# Reading a nanobody interface, mutation by mutation

The target is a magnesium transporter MgtE intracellular domain-containing protein from Alcaligenes: MFRLNLFRSAPHNNALQDALRLAASRQRQGYLLELLQTHGAREFAYALNDLSGRTIENALSTLPTVERSQVLKHLSRRAKARLNDVEGFRYQPTHAVLTLPSFVM

The starting binder is a nanobody (VHH): QLQLVESGGGLVQAGGSLRLSCTASGRPSVMGWFRQGPGKEREFVALIYWNRGNTYYADSVKGRFTISRDNAKNTLYLQMNSLKSEDTAVYYCAFRRLDYIPLGGDFYWGKGTRVTVSS

The site centres on a helical stretch of the target from Tyr31 to His39, along with Ala15, Leu16 and hydrophobic residues near the C-terminus. Binder Tyr49, Leu98 and Tyr100 rest against that stretch, and binder Arg96 forms a salt bridge with target Glu34.

Residues are numbered sequentially along each chain, without an antibody numbering scheme. All structures and effects here are predicted, and none is measured.

## 1. V30S, Y56S and G105V

What happens when the starting binder takes V30S, Y56S and G105V? Predicted affinity decreases, so the start remains the working design.

Binder Tyr56 hydrogen-bonds to target Glu67 and lies against target Leu98, while the other two positions contribute little contact. The variant cannot be placed reliably, leaving the decrease unexplained.

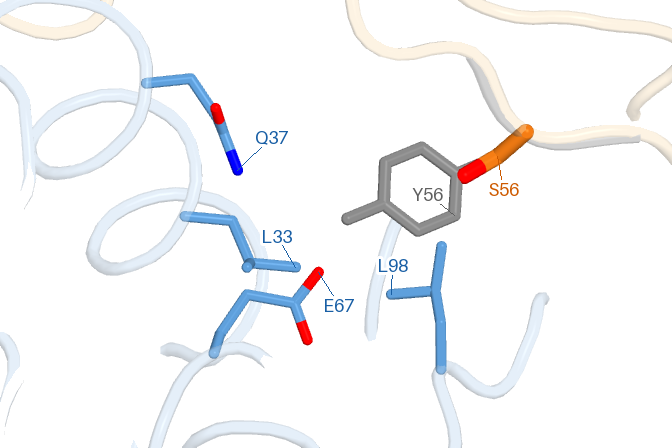
Y56S is overlaid on the earlier pose near target Leu33, Gln37, Glu67 and Leu98, with the old side chain gray, the new one orange and target residues blue. In every panel, a dashed line is a polar contact in that particular model; some don't hold up in repeat predictions, and the text doesn't count them.

## 2. Y56S, P102T and F107I

How does Y56S fare alongside P102T and F107I? Predicted affinity is much higher, and this becomes the working design.

Binder Ser56 gives up the tyrosine's contacts, and Thr102 makes no lasting ones. The binder shifts, bringing its Ile107, Val30 and Phe34 against target Phe103 and moving its Phe44 from target Leu100 to Val104. Better burial of this hydrophobic patch may explain the gain, though no single mutation can be credited.

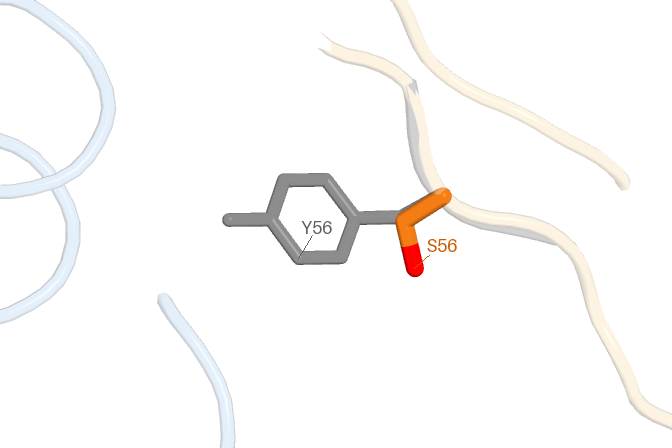
Y56S is shown with the old binder laid onto the new pose and no target residue near enough to draw.

## 3. Y49Q

What does Y49Q do on its own? The design is expected to be a much weaker binder and is set aside.

Binder Tyr49 hydrogen-bonds to target Glu34 and packs against Glu34 and Gln37. Glutamine instead meets target Leu100, in a shifted pose. The broad ring probably seats the binder against the helix in a way that a flexible amide cannot.

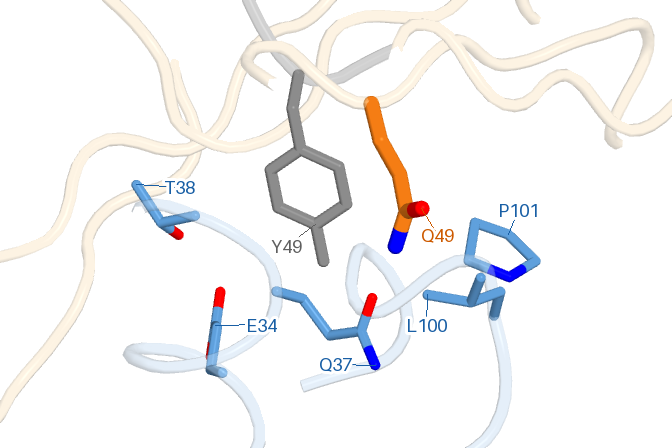
Y49Q is shown with target Glu34, Gln37, Thr38, Leu100 and Pro101.

## 4. R52Y and I107V

Which way do R52Y and I107V move the prediction? Predicted affinity is lower, and neither is kept.

Binder Arg52 hydrogen-bonds to the backbone of target Gln37 and lies along Thr38, His39 and Gly40. Tyrosine contacts target Leu36 and Gln37 without that bond, and as the pose shifts, binder Asn54 loses its bond to the same backbone. Binder Val107 still meets target Phe103, so disruption at the helix end seems the likelier cause.

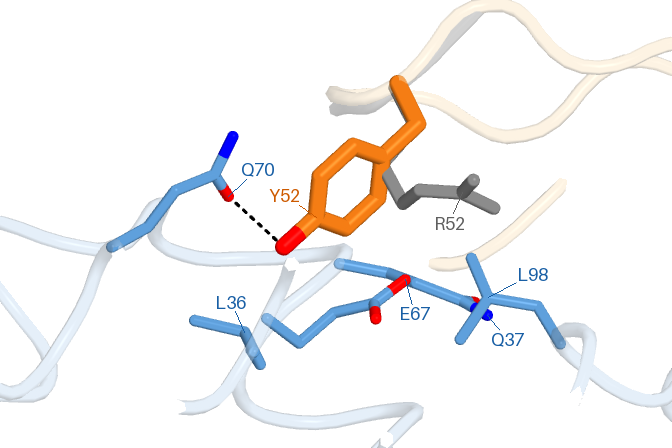
R52Y appears near target Leu36, Gln37, Glu67, Gln70 and Leu98, with the old binder laid onto the new pose.

## 5. D99F, L103I and I107L

What follows from D99F, L103I and I107L? Predicted affinity decreases sharply, and the working design stands.

Binder Leu103 nestles among target Ala19, Leu22, Ala23, Arg28 and Tyr31, while binder Asp99 has a backbone hydrogen bond with target Tyr31. No dependable pose emerges for the variant. Isoleucine branches closer to the backbone and phenylalanine adds bulk, so either might distort this loop, but their effects cannot be separated from that of I107L.

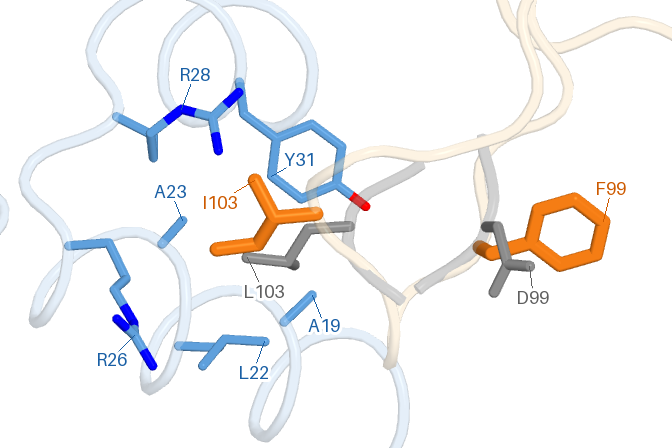
L103I and D99F are shown with target Ala19, Leu22, Ala23, Arg26, Arg28 and Tyr31.

## 6. L47V and D99W

And if L47V is paired with D99W? Predicted affinity is far lower, so both are dropped.

Binder Leu47 contacts target Phe103, which the shorter valine might not reach. Tryptophan could also disturb the backbone bond between binder position 99 and target Tyr31. Both ideas are tentative, since the variant's placement is uncertain.

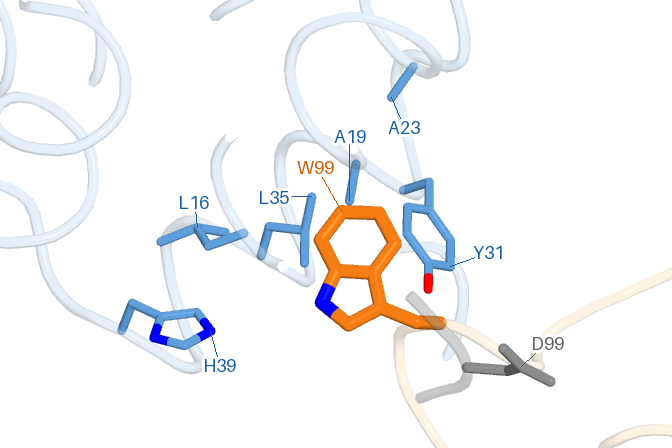
D99W is overlaid on the earlier pose beside target Leu16, Ala19, Ala23, Tyr31, Leu35 and His39.

## 7. Y100N and I107V

How does the binder respond to Y100N with I107V? It is expected to be a far weaker binder, and the mutations are discarded.

Binder Tyr100 fits among target Ala15, Leu16, Ala19 and Leu35 and hydrogen-bonds to His39. Asparagine is probably too small and polar to cover that surface. However, the variant has no reliable pose, and I107V may contribute.

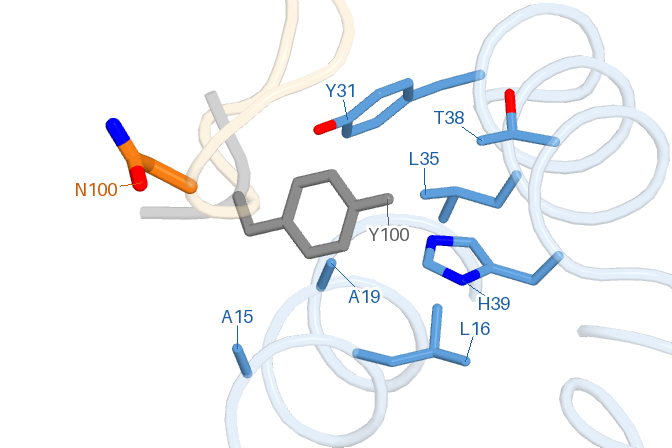
Y100N is shown with target Ala15, Leu16, Ala19, Leu35 and His39 among the surrounding residues.

## 8. Y49F

What is the effect of Y49F, which removes a hydroxyl? Predicted affinity is about the same, and the working design keeps tyrosine.

Phenylalanine loses the hydrogen bond to target Glu34, but still lies against Glu34 and Gln37 and adds Thr38 and Pro101. Set beside Y49Q, this suggests that the ring matters more than its hydroxyl.

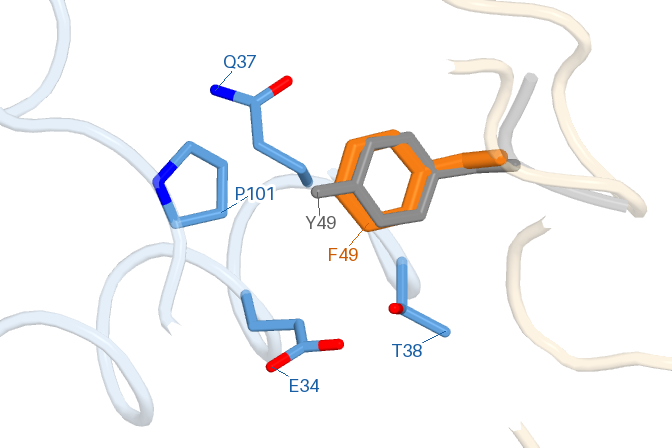
Y49F appears beside target Glu34, Gln37, Thr38 and Pro101.

## 9. G32P

Where does G32P leave the design? Predicted affinity decreases greatly, so glycine stays.

Binder Gly32 only grazes target Phe103, and the variant cannot be positioned with confidence. Proline restricts the backbone and removes its amide hydrogen, so the cost may lie in the nanobody's own shape.

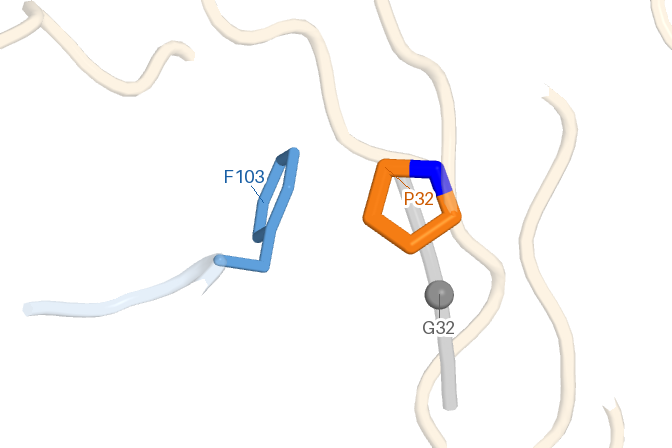
G32P is shown with target Phe103.

## 10. V30S

What does V30S do alone? Predicted affinity increases, and the mutation joins the working design.

Binder Val30 packs against target Phe103, whereas serine just brushes Phe103 and Glu34. Binder Arg96 gains packing with target Glu34, while some packing elsewhere disappears. A small polar residue may suit the nearby charge, but the contacts do not clearly explain the gain.

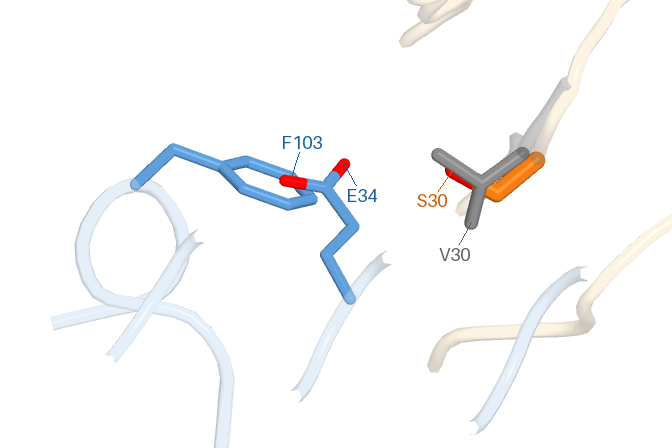
V30S appears with target Glu34 and Phe103.

## 11. I107K

What happens when I107K introduces a charge? Predicted affinity is essentially unchanged, and isoleucine is retained.

Lysine only skims target Phe103 and Met105, giving up isoleucine's firmer contact with Phe103. Binder Phe34 and Ala94 now meet that ring, which may compensate.

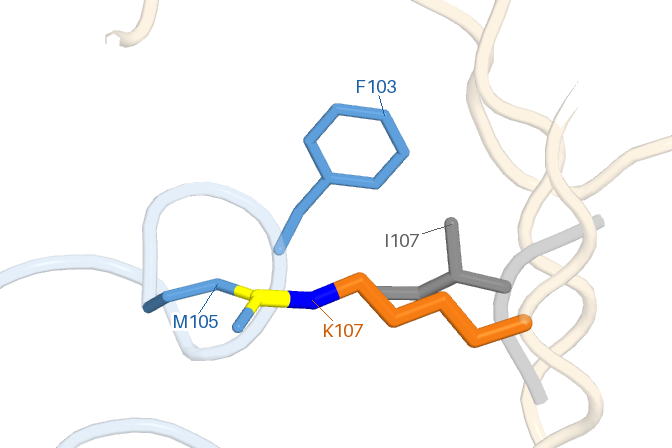
I107K is shown beside target Phe103 and Met105.

## 12. R52T and G105V

How do R52T and G105V fare together? This design is expected to be a stronger binder, and both are carried forward.

Binder Thr52 preserves the bond to the backbone of target Gln37 and the contact with His39. Binder Val105 reaches target Glu34, where glycine had no lasting contact, and binder Tyr49 regains its hold on that glutamate. Closer packing around the helix may be responsible, though neither mutation is tested alone.

The working design now contains all three mutations from design 1, which suggests that their effect depends on the surrounding sequence.

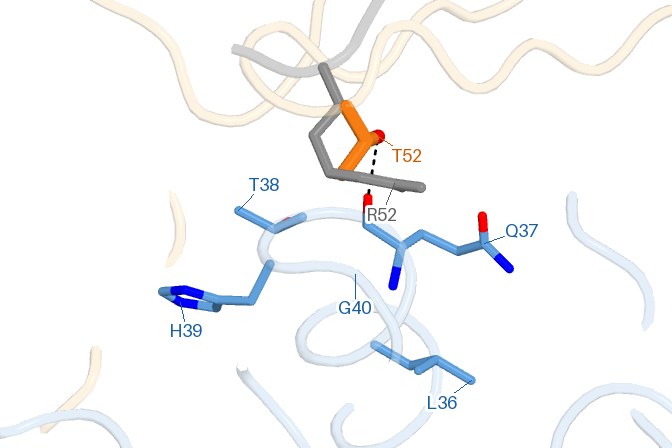
R52T is shown with target Leu36, Gln37, Thr38, His39 and Gly40.

## 13. S29T, Y49H and Y100V

What comes of combining S29T, Y49H and Y100V? Predicted affinity is much lower, and none is adopted.

Binder Ser29 has only marginal contact with target Thr38. The two binder tyrosines, however, supply broad packing and hydrogen bonds to target Glu34 and His39. Replacing both with smaller side chains plausibly removes that support, although there is no trustworthy pose to confirm it.

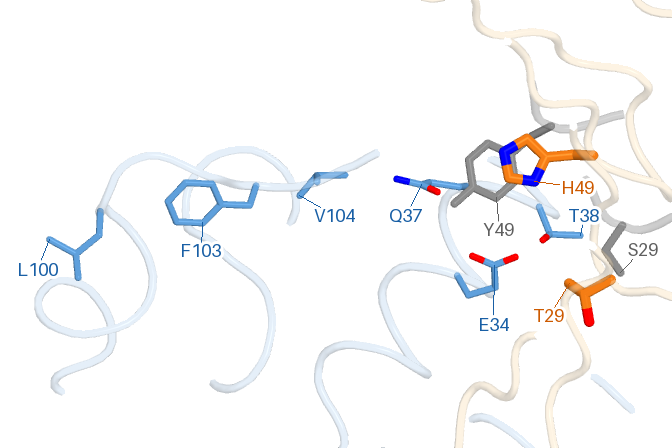
Y49H and S29T appear with target Glu34, Gln37, Thr38, Leu100, Phe103 and Val104.

## 14. S56R, L98Y and I107T

What about S56R, L98Y and I107T? Predicted affinity decreases steeply, leaving the working design as it is.

Binder position 56 still contacts target Leu100, and position 107 remains peripheral. Binder Tyr98 gains hydrogen bonds to target Glu34 and Thr38 but loses leucine's contact with Tyr31. Binder Phe44 and Leu47 also part from target Val104, and binder Val105 from target Glu34. The new bonds apparently do not repay the lost packing.

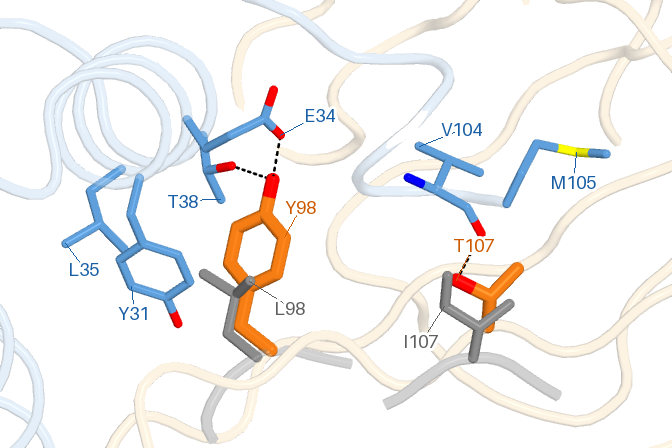
L98Y and I107T are shown with target Tyr31, Glu34, Leu35, Thr38, Val104 and Met105.

## 15. I107Y

How does I107Y compare? Predicted affinity holds about level, and the mutation is not kept.

Binder Ile107 lightly touches target Val104 and Met105, while tyrosine finds no stable partner. Together with I107K, this suggests a fairly tolerant position in these later designs.

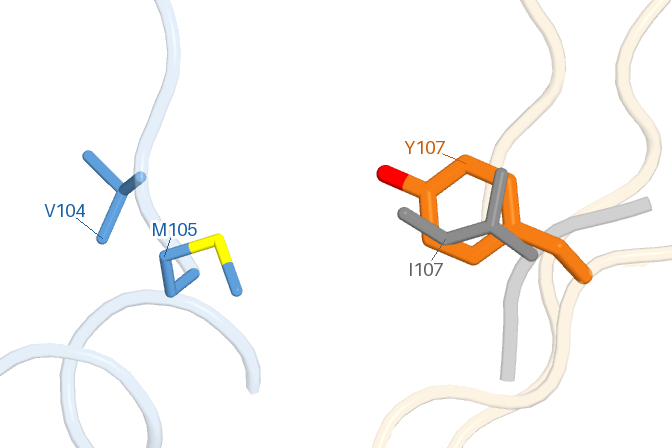
I107Y appears near target Val104 and Met105.

## 16. N54Y

What does N54Y bring? Predicted affinity is much the same, so asparagine remains.

Binder Asn54 hydrogen-bonds to target Gln37, and tyrosine leans against that residue instead. The two interactions appear to be of similar value.

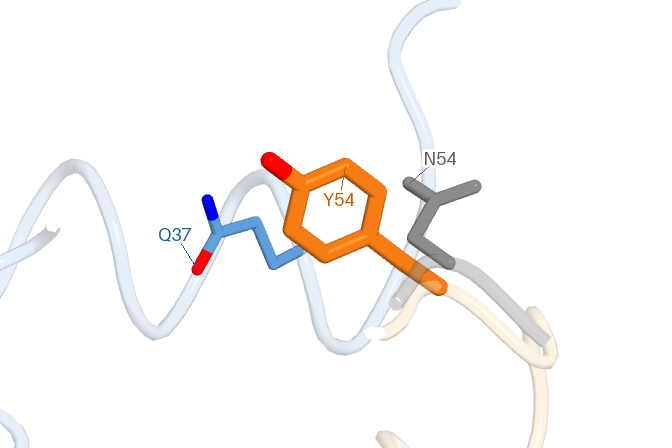
N54Y is shown with target Gln37.

## What this target wants from a binder

The best design overall is design 12, which carries V30S, R52T, Y56S, P102T, G105V and F107I: QLQLVESGGGLVQAGGSLRLSCTASGRPSSMGWFRQGPGKEREFVALIYWNTGNTSYADSVKGRFTISRDNAKNTLYLQMNSLKSEDTAVYYCAFRRLDYITLGVDIYWGKGTRVTVSS

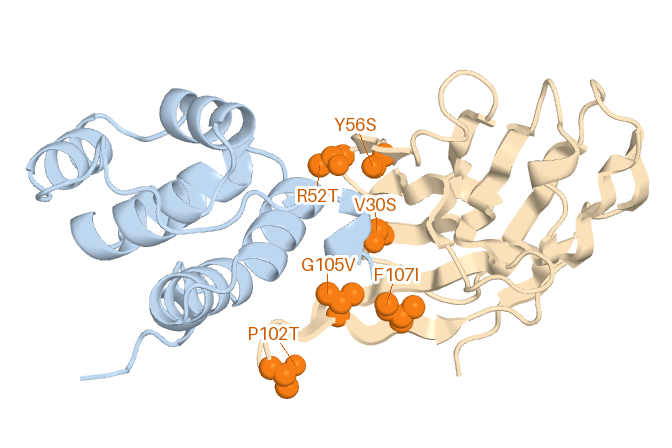
The final complex shows the target in pale blue and the binder in pale orange, with side chains that differ from the start as orange spheres.

Its predicted affinity is far higher than that of the start, and its interface is modelled with confidence.

The predictions favor close hydrophobic packing on the target's helices. On the binder, that means a tyrosine or phenylalanine ring at 49, leucines at 98 and 103, and tyrosine at 100, although the last three are only tested alongside other mutations. Binder Phe34, Phe44 and Leu47 cover a second patch around target Val104.

Around target Glu34, the favored design has a salt bridge from binder Arg96 and packing from binder Val105. It also has a small serine at binder position 30, and a threonine at 52 that bonds to the backbone of target Gln37. Binder positions 54 and 107 allow some variety.

The predictions disfavor glutamine at binder position 49 and proline at 32. They also disfavor combinations that shrink binder Tyr100, reshape Leu103, or place bulky aromatics at 52, 98 or 99.